Researcher: This site on peptide deformylase from Bacteroidota mixes greasy side chains, charged groups and exposed backbone. How can a minibinder cover the nonpolar surface without leaving polar groups unpaired?

The target is: MILPILAYNHPNLRIKAEPVGKDYPDLPQLLEDMWETLRKSDGVGLAAPQINKSIKLFIVDARHYESKFPETKNFAKVFINPEIIKMSEETIYYPEGCLSVPGIYEDVDRPKTITINYFDENWQEHTDTYTTIIARIIQHEYDHLDGILFPDRLPMVRKVLIKKKLDNINKGNVNIDYPMIFSNKKKIKQS

The starting binder is: MDLERALRVLRALVRMQGDEDDPIYIRLKRLAIEKYRSGEAKTFDELHDGLKEDLKDMIGRKYSEYIDHALDRALELAEGKITLIKM

This is the structural model for those sequences.
Amino acid sequence: MILPILAYNHPNLRIKAEPVGKDYPDLPQLLEDMWETLRKSDGVGLAAPQINKSIKLFIVDARHYESKFPETKNFAKVFINPEIIKMSEETIYYPEGCLSVPGIYEDVDRPKTITINYFDENWQEHTDTYTTIIARIIQHEYDHLDGILFPDRLPMVRKVLIKKKLDNINKGNVNIDYPMIFSNKKKIKQS
Amino acid sequence: MDLERALRVLRALVRMQGDEDDPIYIRLKRLAIEKYRSGEAKTFDELHDGLKEDLKDMIGRKYSEYIDHALDRALELAEGKITLIKM
Repeated sequence: MILPILAYNHPNLRIKAEPVGKDYPDLPQLLEDMWETLRKSDGVGLAAPQINKSIKLFIVDARHYESKFPETKNFAKVFINPEIIKMSEETIYYPEGCLSVPGIYEDVDRPKTITINYFDENWQEHTDTYTTIIARIIQHEYDHLDGILFPDRLPMVRKVLIKKKLDNINKGNVNIDYPMIFSNKKKIKQS
Repeated sequence: MDLERALRVLRALVRMQGDEDDPIYIRLKRLAIEKYRSGEAKTFDELHDGLKEDLKDMIGRKYSEYIDHALDRALELAEGKITLIKM
């Protein structure tokens, strides 16, 4: 099932996510729905808070960027109860977009390299080190688990300039091809 | 060719941050075309600098560093040096 994505100013995006237990009901079905939703949206990542589940879960599928980023070849992973345990001192800027913030791309400065502990869909534990674009995507999704959205990381002057677009998102004035929930209308919109 | 390239940069800027129906971007496009046709701007560099200066005039010079950065990133996008990714 394709699940509706919460728009930028939806209050449930700000809830700090809770850990997932092995007994979480219908986790395989939730994962299947998240993968389907991600494919529909043409995104590379989706965090459970974005589909109104305040749990420590996100998925990444960066495979279609292989031609530009060879390291994304075969990269499709589930991250359950992830914890970033190390971040490089070196940072890089990269433009970020978000399914909850359609039509806005802004440079965000983040650590270039991270080490992350997490469980996969088979509940196997991993500790992996990622760099550059994969590290970037993971950090973006990880922020959602703390109720952080990428506009929060912009200097105040940039927030002022994008305010009109953010207001339009919250009103449902967006051109998108996936379902979305807007906090002040309680409607699902699909372009 | 120089005008075409400048207009591709403007379209890339709209993809990142804008709305093509926003009067700001419509006016930027009109001004770039007028400057090129009149000979006031003859090269891409002059047109690109013109886009920066015209946008600063429209939204405020206190945003100058942000505007310079945004148009330079839009140029990188227009030339395939960066890719926009929905993360």

Modeller: We can examine that one mutation at a time. All structures and binding changes here come from computer prediction, with nothing measured at the bench.

Researcher: Is predicted binding worse or better with p.Arg15Glu?

Modeller: Neither. In the binder's first helix, Arg15 only grazes the target's Gly103 and Tyr105, and glutamate grazes just Tyr105. Charge probably matters little at such a peripheral spot. We keep the starting design.

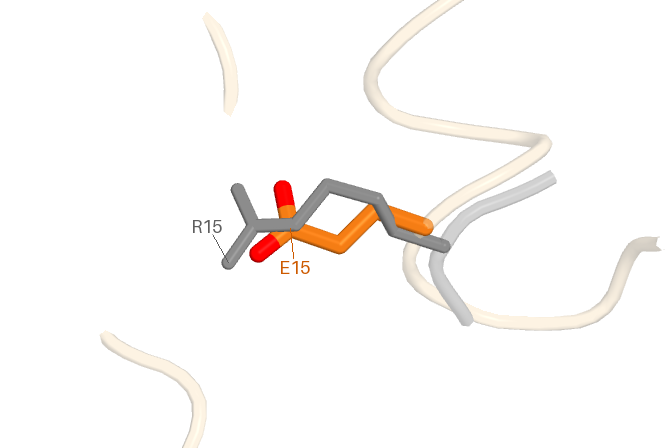
The p.Arg15Glu site has no target residue near enough to draw; close-ups show old side chains in gray, new ones in orange and target residues in blue. In every panel, a dashed line is a polar contact in that particular model; the text counts only contacts that most of the models share.

Researcher: Is p.Leu84Lys a predicted improvement over the best design so far?

Modeller: No, it's a setback. Leu84, in the binder's C-terminal tail, rests against the target's Tyr105 and forms a backbone hydrogen bond to its Tyr65. Lysine retains the ring contact but loses the bond, perhaps because the tail sits differently.

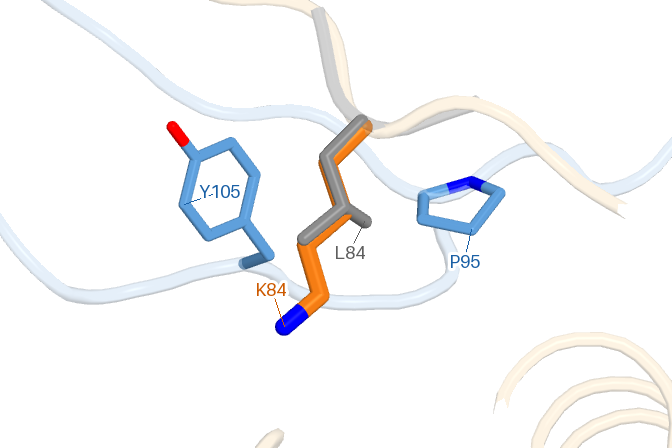
The p.Leu84Lys mutation with target Pro95 and Tyr105.

Researcher: Up, down or flat: how does p.Arg73Val affect modelled binding?

Modeller: Flat. Arg73, in the binder's fourth helix, lies against target Pro95 and forms a salt bridge with Asp107. Valine merely touches Asp107, while binder Met16 gains contact with target Tyr105. The salt bridge seems dispensable here, but with nothing gained overall, arginine stays.

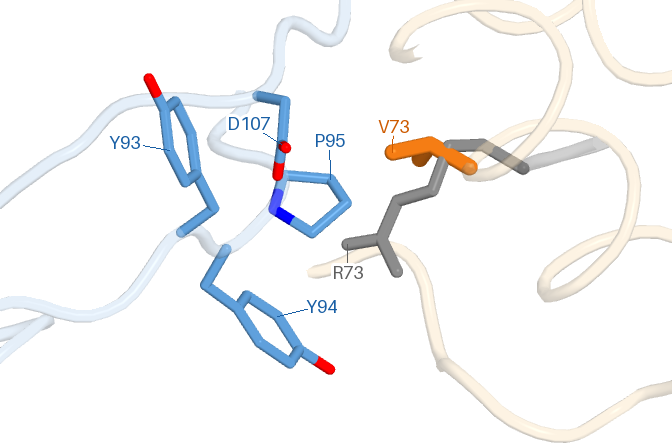
The p.Arg73Val mutation with target Tyr93, Tyr94, Pro95 and Asp107.

Researcher: What's the predicted outcome of p.Gly80Phe?

Modeller: No meaningful shift. Gly80, in the loop leading into the binder's tail, just brushes target Lys68. Phenylalanine finds no consistent partner, so its ring apparently adds nothing.

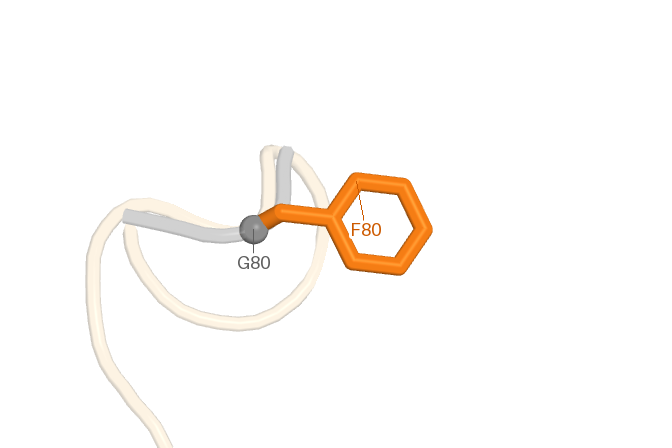
The p.Gly80Phe site, with no target residue near enough to draw.

Researcher: Does p.Met87Asn make computed binding worse or better?

Modeller: Worse. The binder's terminal Met87 nestles among target Tyr94, Glu96, Arg136, Ile137 and His140, with a backbone hydrogen bond to Gly97. Asparagine keeps that bond and adds others to Leu99 and His140, but of the original packing only His140 remains. New hydrogen bonds seem a poor substitute for filling this pocket.

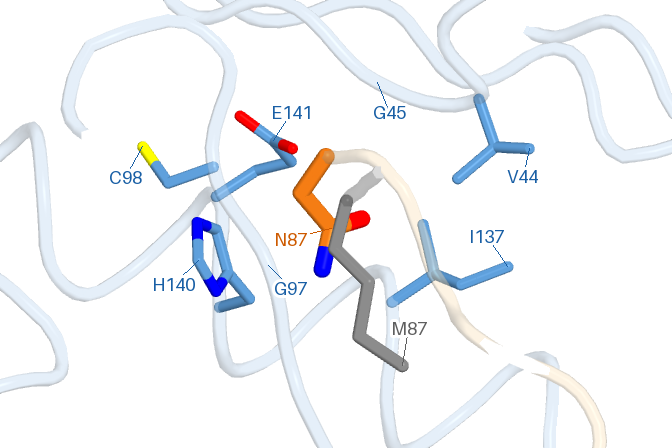
The p.Met87Asn mutation with target Val44, Gly45, Gly97, Cys98, Ile137, His140 and Glu141.

Researcher: Is p.Leu84Phe expected to improve on the best design so far?

Modeller: No, it loses ground. The ring reaches target Pro95 as well as Tyr105, but the backbone bond to target Tyr65 disappears, as it does with lysine. Extra nonpolar surface apparently doesn't compensate.

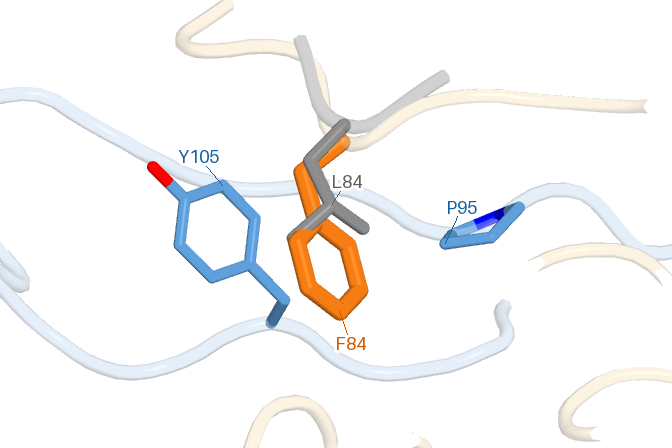
The p.Leu84Phe mutation with target Pro95 and Tyr105.

Researcher: Does p.Lys86Gly send predicted binding up, down or nowhere?

Modeller: Sharply down. Lys86, in the binder's tail, hydrogen-bonds to the backbone of target Ser41, pairs backbone to backbone with Val44 and leans on Leu99. With glycine, the binder can't be placed reliably. Removing the side chain and loosening the backbone could both contribute.

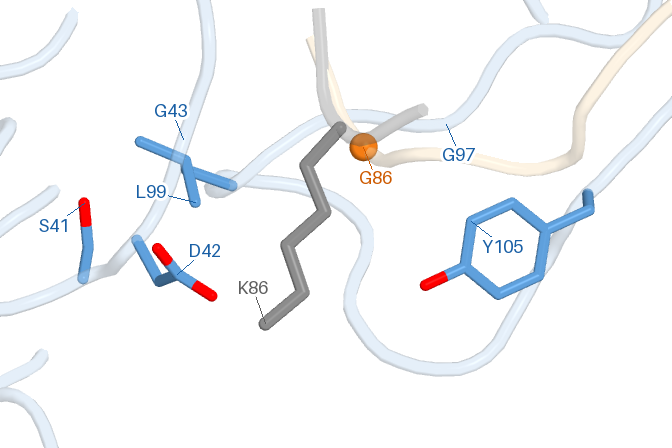
The p.Lys86Gly mutation with target Ser41, Asp42, Gly43, Gly97, Leu99 and Tyr105.

Researcher: What outcome is modelled for p.Tyr63Asp?

Modeller: Little change. Tyr63, in the loop before the binder's fourth helix, covers target Val157 and Leu161. Aspartate keeps only Val157, while the tail gains contacts with target Lys68 and Val44, which may offset the loss. Tyrosine stays.

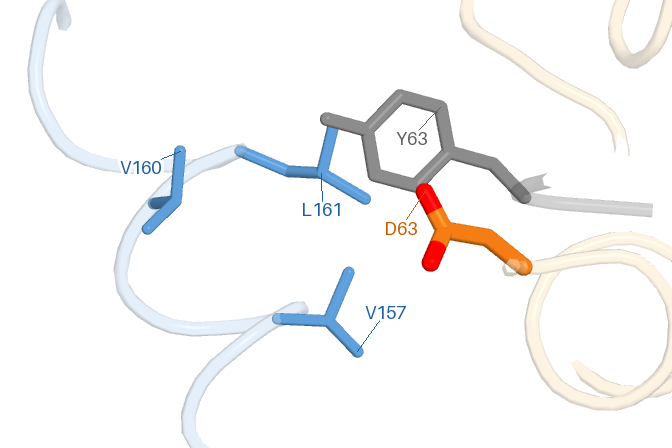
The p.Tyr63Asp mutation with target Val157, Val160 and Leu161.

Researcher: Is expected binding worse or better with p.Gly80Val?

Modeller: Far worse, with no dependable bound arrangement. Glycine's faint contact with target Lys68 doesn't explain that. Since phenylalanine is tolerated, size alone is an unlikely cause; valine's branching next to the backbone may hinder the shape this loop needs.

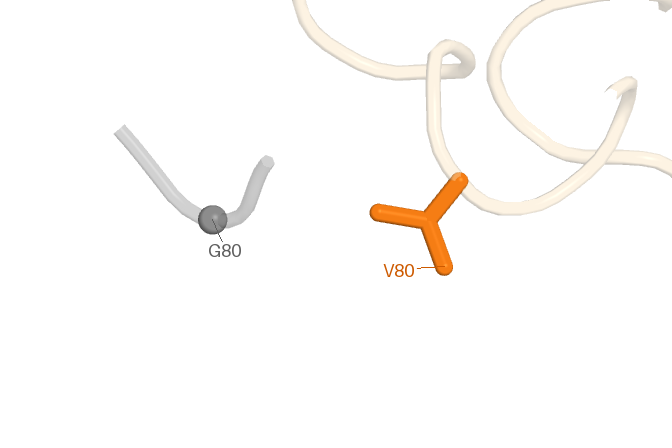
The p.Gly80Val variant laid onto the earlier design's pose, with no target residue near enough to draw.

Researcher: Does p.Leu84Met beat the best design so far in the predictions?

Modeller: No, it falls behind. Methionine still touches target Tyr105, but the backbone bond to Tyr65 is lost again. With charged, aromatic and flexible replacements all faring worse, leucine's particular shape may seat the tail best.

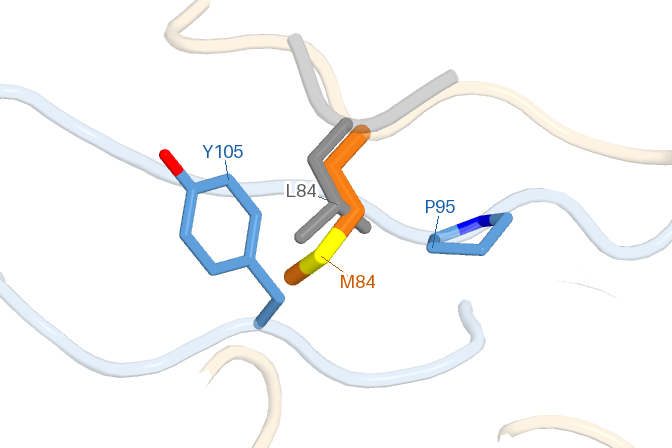
The p.Leu84Met mutation with target Pro95 and Tyr105.

Researcher: Up, down or flat for computed binding with p.Met16Gln?

Modeller: Down. Met16, in the binder's first helix, makes a backbone-to-backbone hydrogen bond with target Tyr105. Glutamine lies against that residue without the bond, and binder Tyr66 shifts from target Leu161 toward Pro155 and Val157. A side chain can apparently influence how well its own backbone pairs.

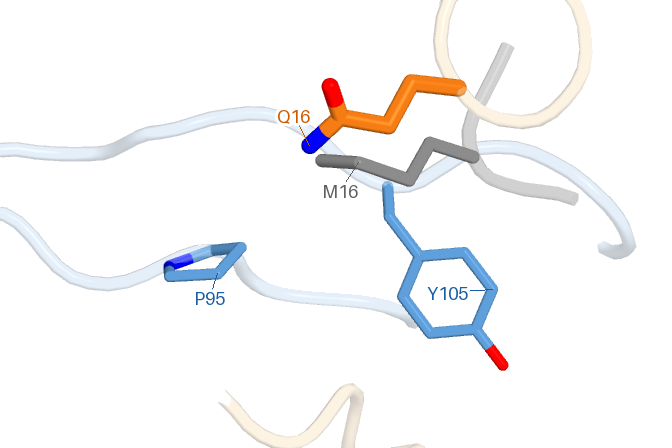
The p.Met16Gln mutation with target Pro95 and Tyr105.

Researcher: What's the predicted effect of p.Tyr66Ala?

Modeller: A large reduction. Tyr66, in the binder's fourth helix, hydrogen-bonds to target Glu106 and lies against Arg158 and Leu161. Alanine offers neither ring nor hydroxyl, and the docking becomes uncertain. Tyrosine probably suits this spot by serving polar and nonpolar neighbours together.

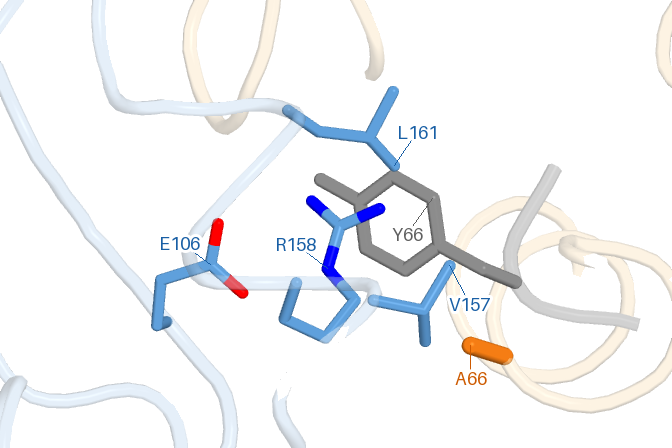
The p.Tyr66Ala mutation with target Glu106, Val157, Arg158 and Leu161.

Researcher: Is modelled binding worse or better with p.Gln17Val?

Modeller: Better. Gln17, at the end of the binder's first helix, offers only a backbone hydrogen bond to target Lys165. Valine tucks against Glu106, Leu161 and Ile162, and the backbones of binder Val14 and Arg15 now engage Lys165. Binder Met16 also settles onto target Tyr105. A compact nonpolar group likely suits this greasy patch better than an amide. This becomes the best design so far, and we build on it.

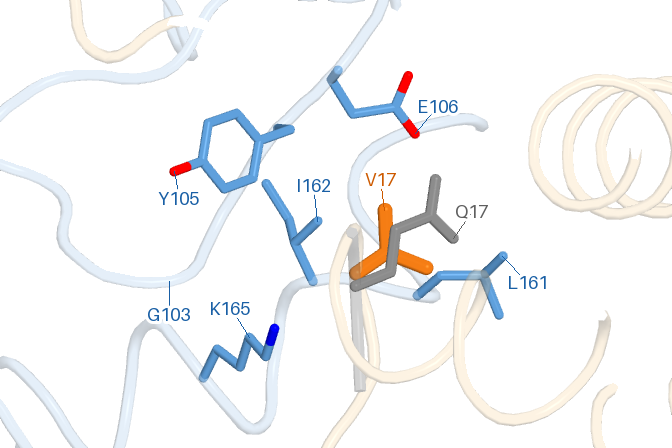
The p.Gln17Val mutation with target Gly103, Tyr105, Glu106, Leu161, Ile162 and Lys165.

Researcher: Is p.Tyr63Glu a predicted improvement on that design?

Modeller: No, it's a big setback. Tyr63 now covers target Val157 and Val160, and glutamate keeps only Val157. Binder Val14 and Asp19 lose their hydrogen bonds to target Lys165 and Asn168, and binder Ile59 leaves Val160. Aspartate is tolerated in the starting design, so charge alone doesn't explain this; the ring may matter more once Val17 is present.

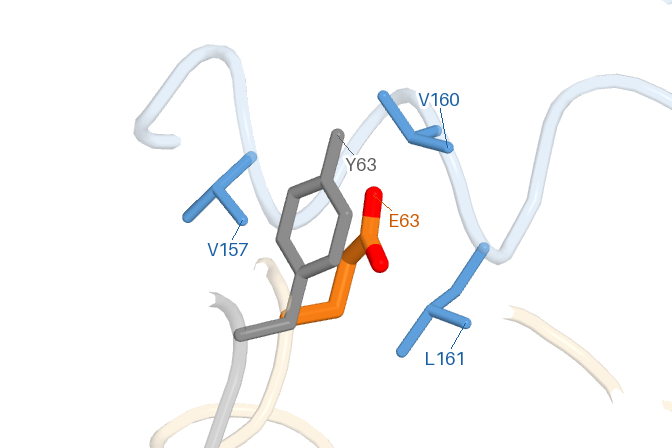
The p.Tyr63Glu mutation with target Val157, Val160 and Leu161.

Researcher: Does expected binding go up, go down or stay flat with p.Arg73Tyr?

Modeller: Down, by a lot. Tyrosine touches target Tyr93, Pro95 and Asp107 and hydrogen-bonds to the Tyr93 backbone, but gives up the Asp107 salt bridge. Valine loses that bridge harmlessly in the starting design, so I suspect the bulky ring displaces the binder: its Met16, Val17 and Asp19 all lose contacts.

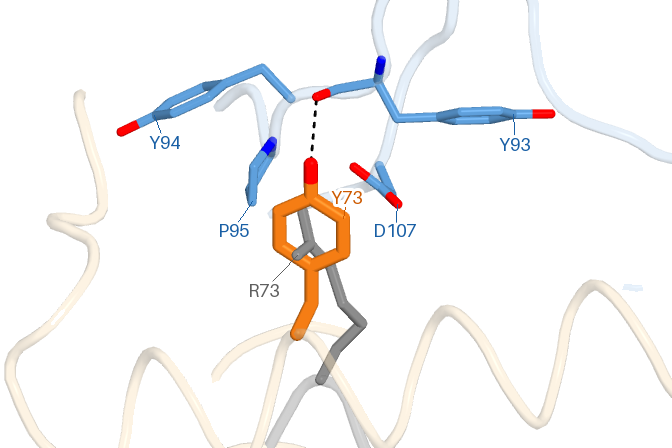
The p.Arg73Tyr mutation with target Tyr93, Tyr94, Pro95 and Asp107.

Researcher: What's the computed outcome of p.Ile85Tyr?

Modeller: A steep drop. The tail's Ile85 sits among target Val44, Tyr65, Phe69 and Ile133. Tyrosine keeps the backbone bond to target Gly97 but loses Phe69 and Ile133, and binder Tyr66 and Thr83 also lose contacts. The longer, polar-tipped ring probably fits this hydrophobic hollow poorly.

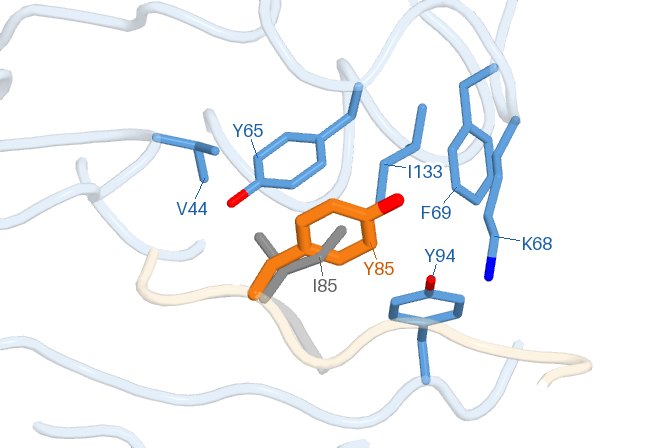
The p.Ile85Tyr mutation with target Val44, Tyr65, Lys68, Phe69, Tyr94 and Ile133.

Researcher: Is predicted binding worse or better with p.Leu77Val?

Modeller: Better. Neither residue, in the binder's fourth helix, makes lasting contact with the target. However, binder Arg73 gains a hydrogen bond to the backbone of target Tyr93, and binder Ile82 meets target Pro95. The effect looks indirect, perhaps letting helix and tail settle closer. We carry Val77 forward alongside Val17.

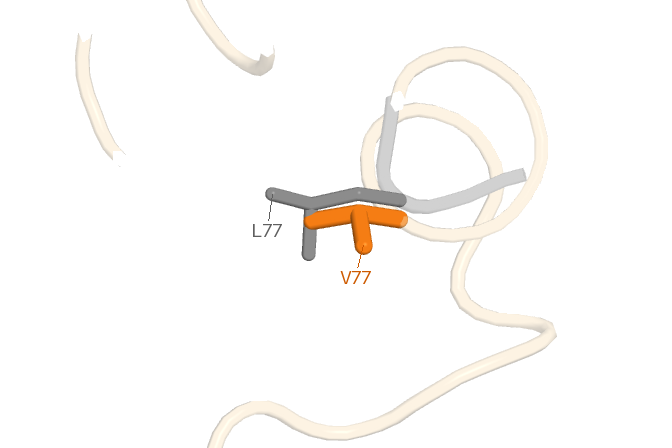
The p.Leu77Val site, with no target residue near enough to draw.

Researcher: Is p.Met87Phe predicted to improve on the best design so far?

Modeller: No, it's on par. Phenylalanine keeps methionine's packing partners and adds target Ile133, retaining the backbone bond to Gly97 but losing one to Gly45. The pocket seems to accept either large nonpolar side chain. Methionine stays.

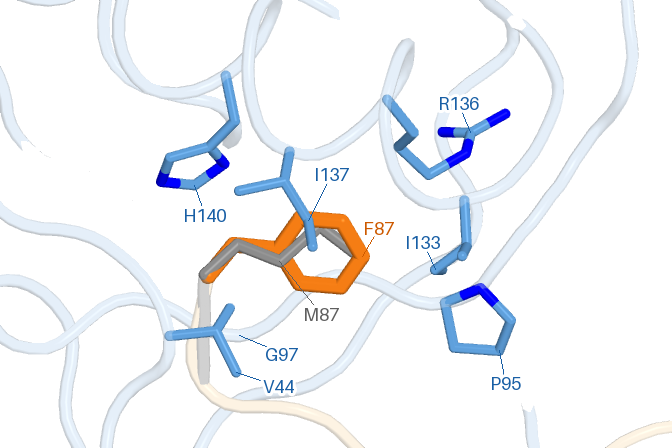
The p.Met87Phe mutation with target Val44, Pro95, Gly97, Ile133, Arg136, Ile137 and His140.

Researcher: Which design comes out best overall?

Modeller: The one carrying p.Gln17Val+p.Leu77Val. Its predicted binding is far better than the start's, and its interface is modelled with confidence.

Its sequence is: MDLERALRVLRALVRMVGDEDDPIYIRLKRLAIEKYRSGEAKTFDELHDGLKEDLKDMIGRKYSEYIDHALDRALEVAEGKITLIKM

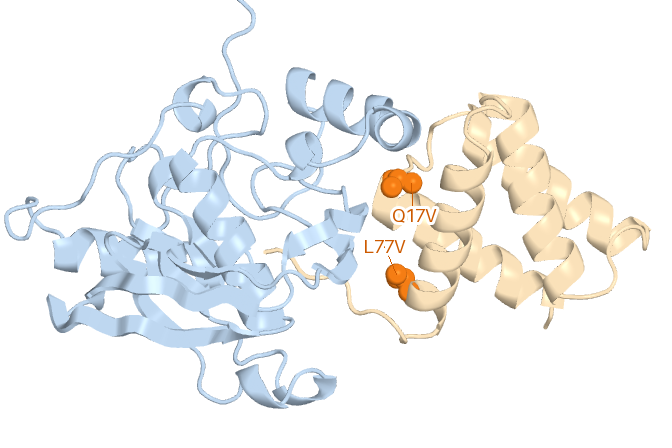
The whole final complex, with the target pale blue, the binder pale orange and side chains that differ from the start as orange spheres.

Researcher: So what does this target want from a binder?

Modeller: The predictions favor a tail that pairs its backbone with target Val44, Gly45 and Gly97 while filling the neighbouring pockets. On the binder, that means leucine at 84 against target Tyr105, isoleucine at 85 in the hydrophobic hollow, lysine at 86, and a large nonpolar residue at 87, either methionine or phenylalanine.

They also favor covering the target helix from Val157 to Lys165 with binder Val17, Tyr63 and Tyr66, with backbone groups near the end of the binder's first helix engaging Lys165 and Met16 pairing with target Tyr105. Behind the interface, valine is preferred to leucine at binder position 77.

The changes to avoid in the binder, by these predictions, are stripping the side chain at 66 or 86, tyrosine at 73 or 85, valine at 80, glutamate at 63, and amides at 16 or 87. A new hydrogen bond or a larger ring is no assurance of better predicted binding when it costs the fit elsewhere.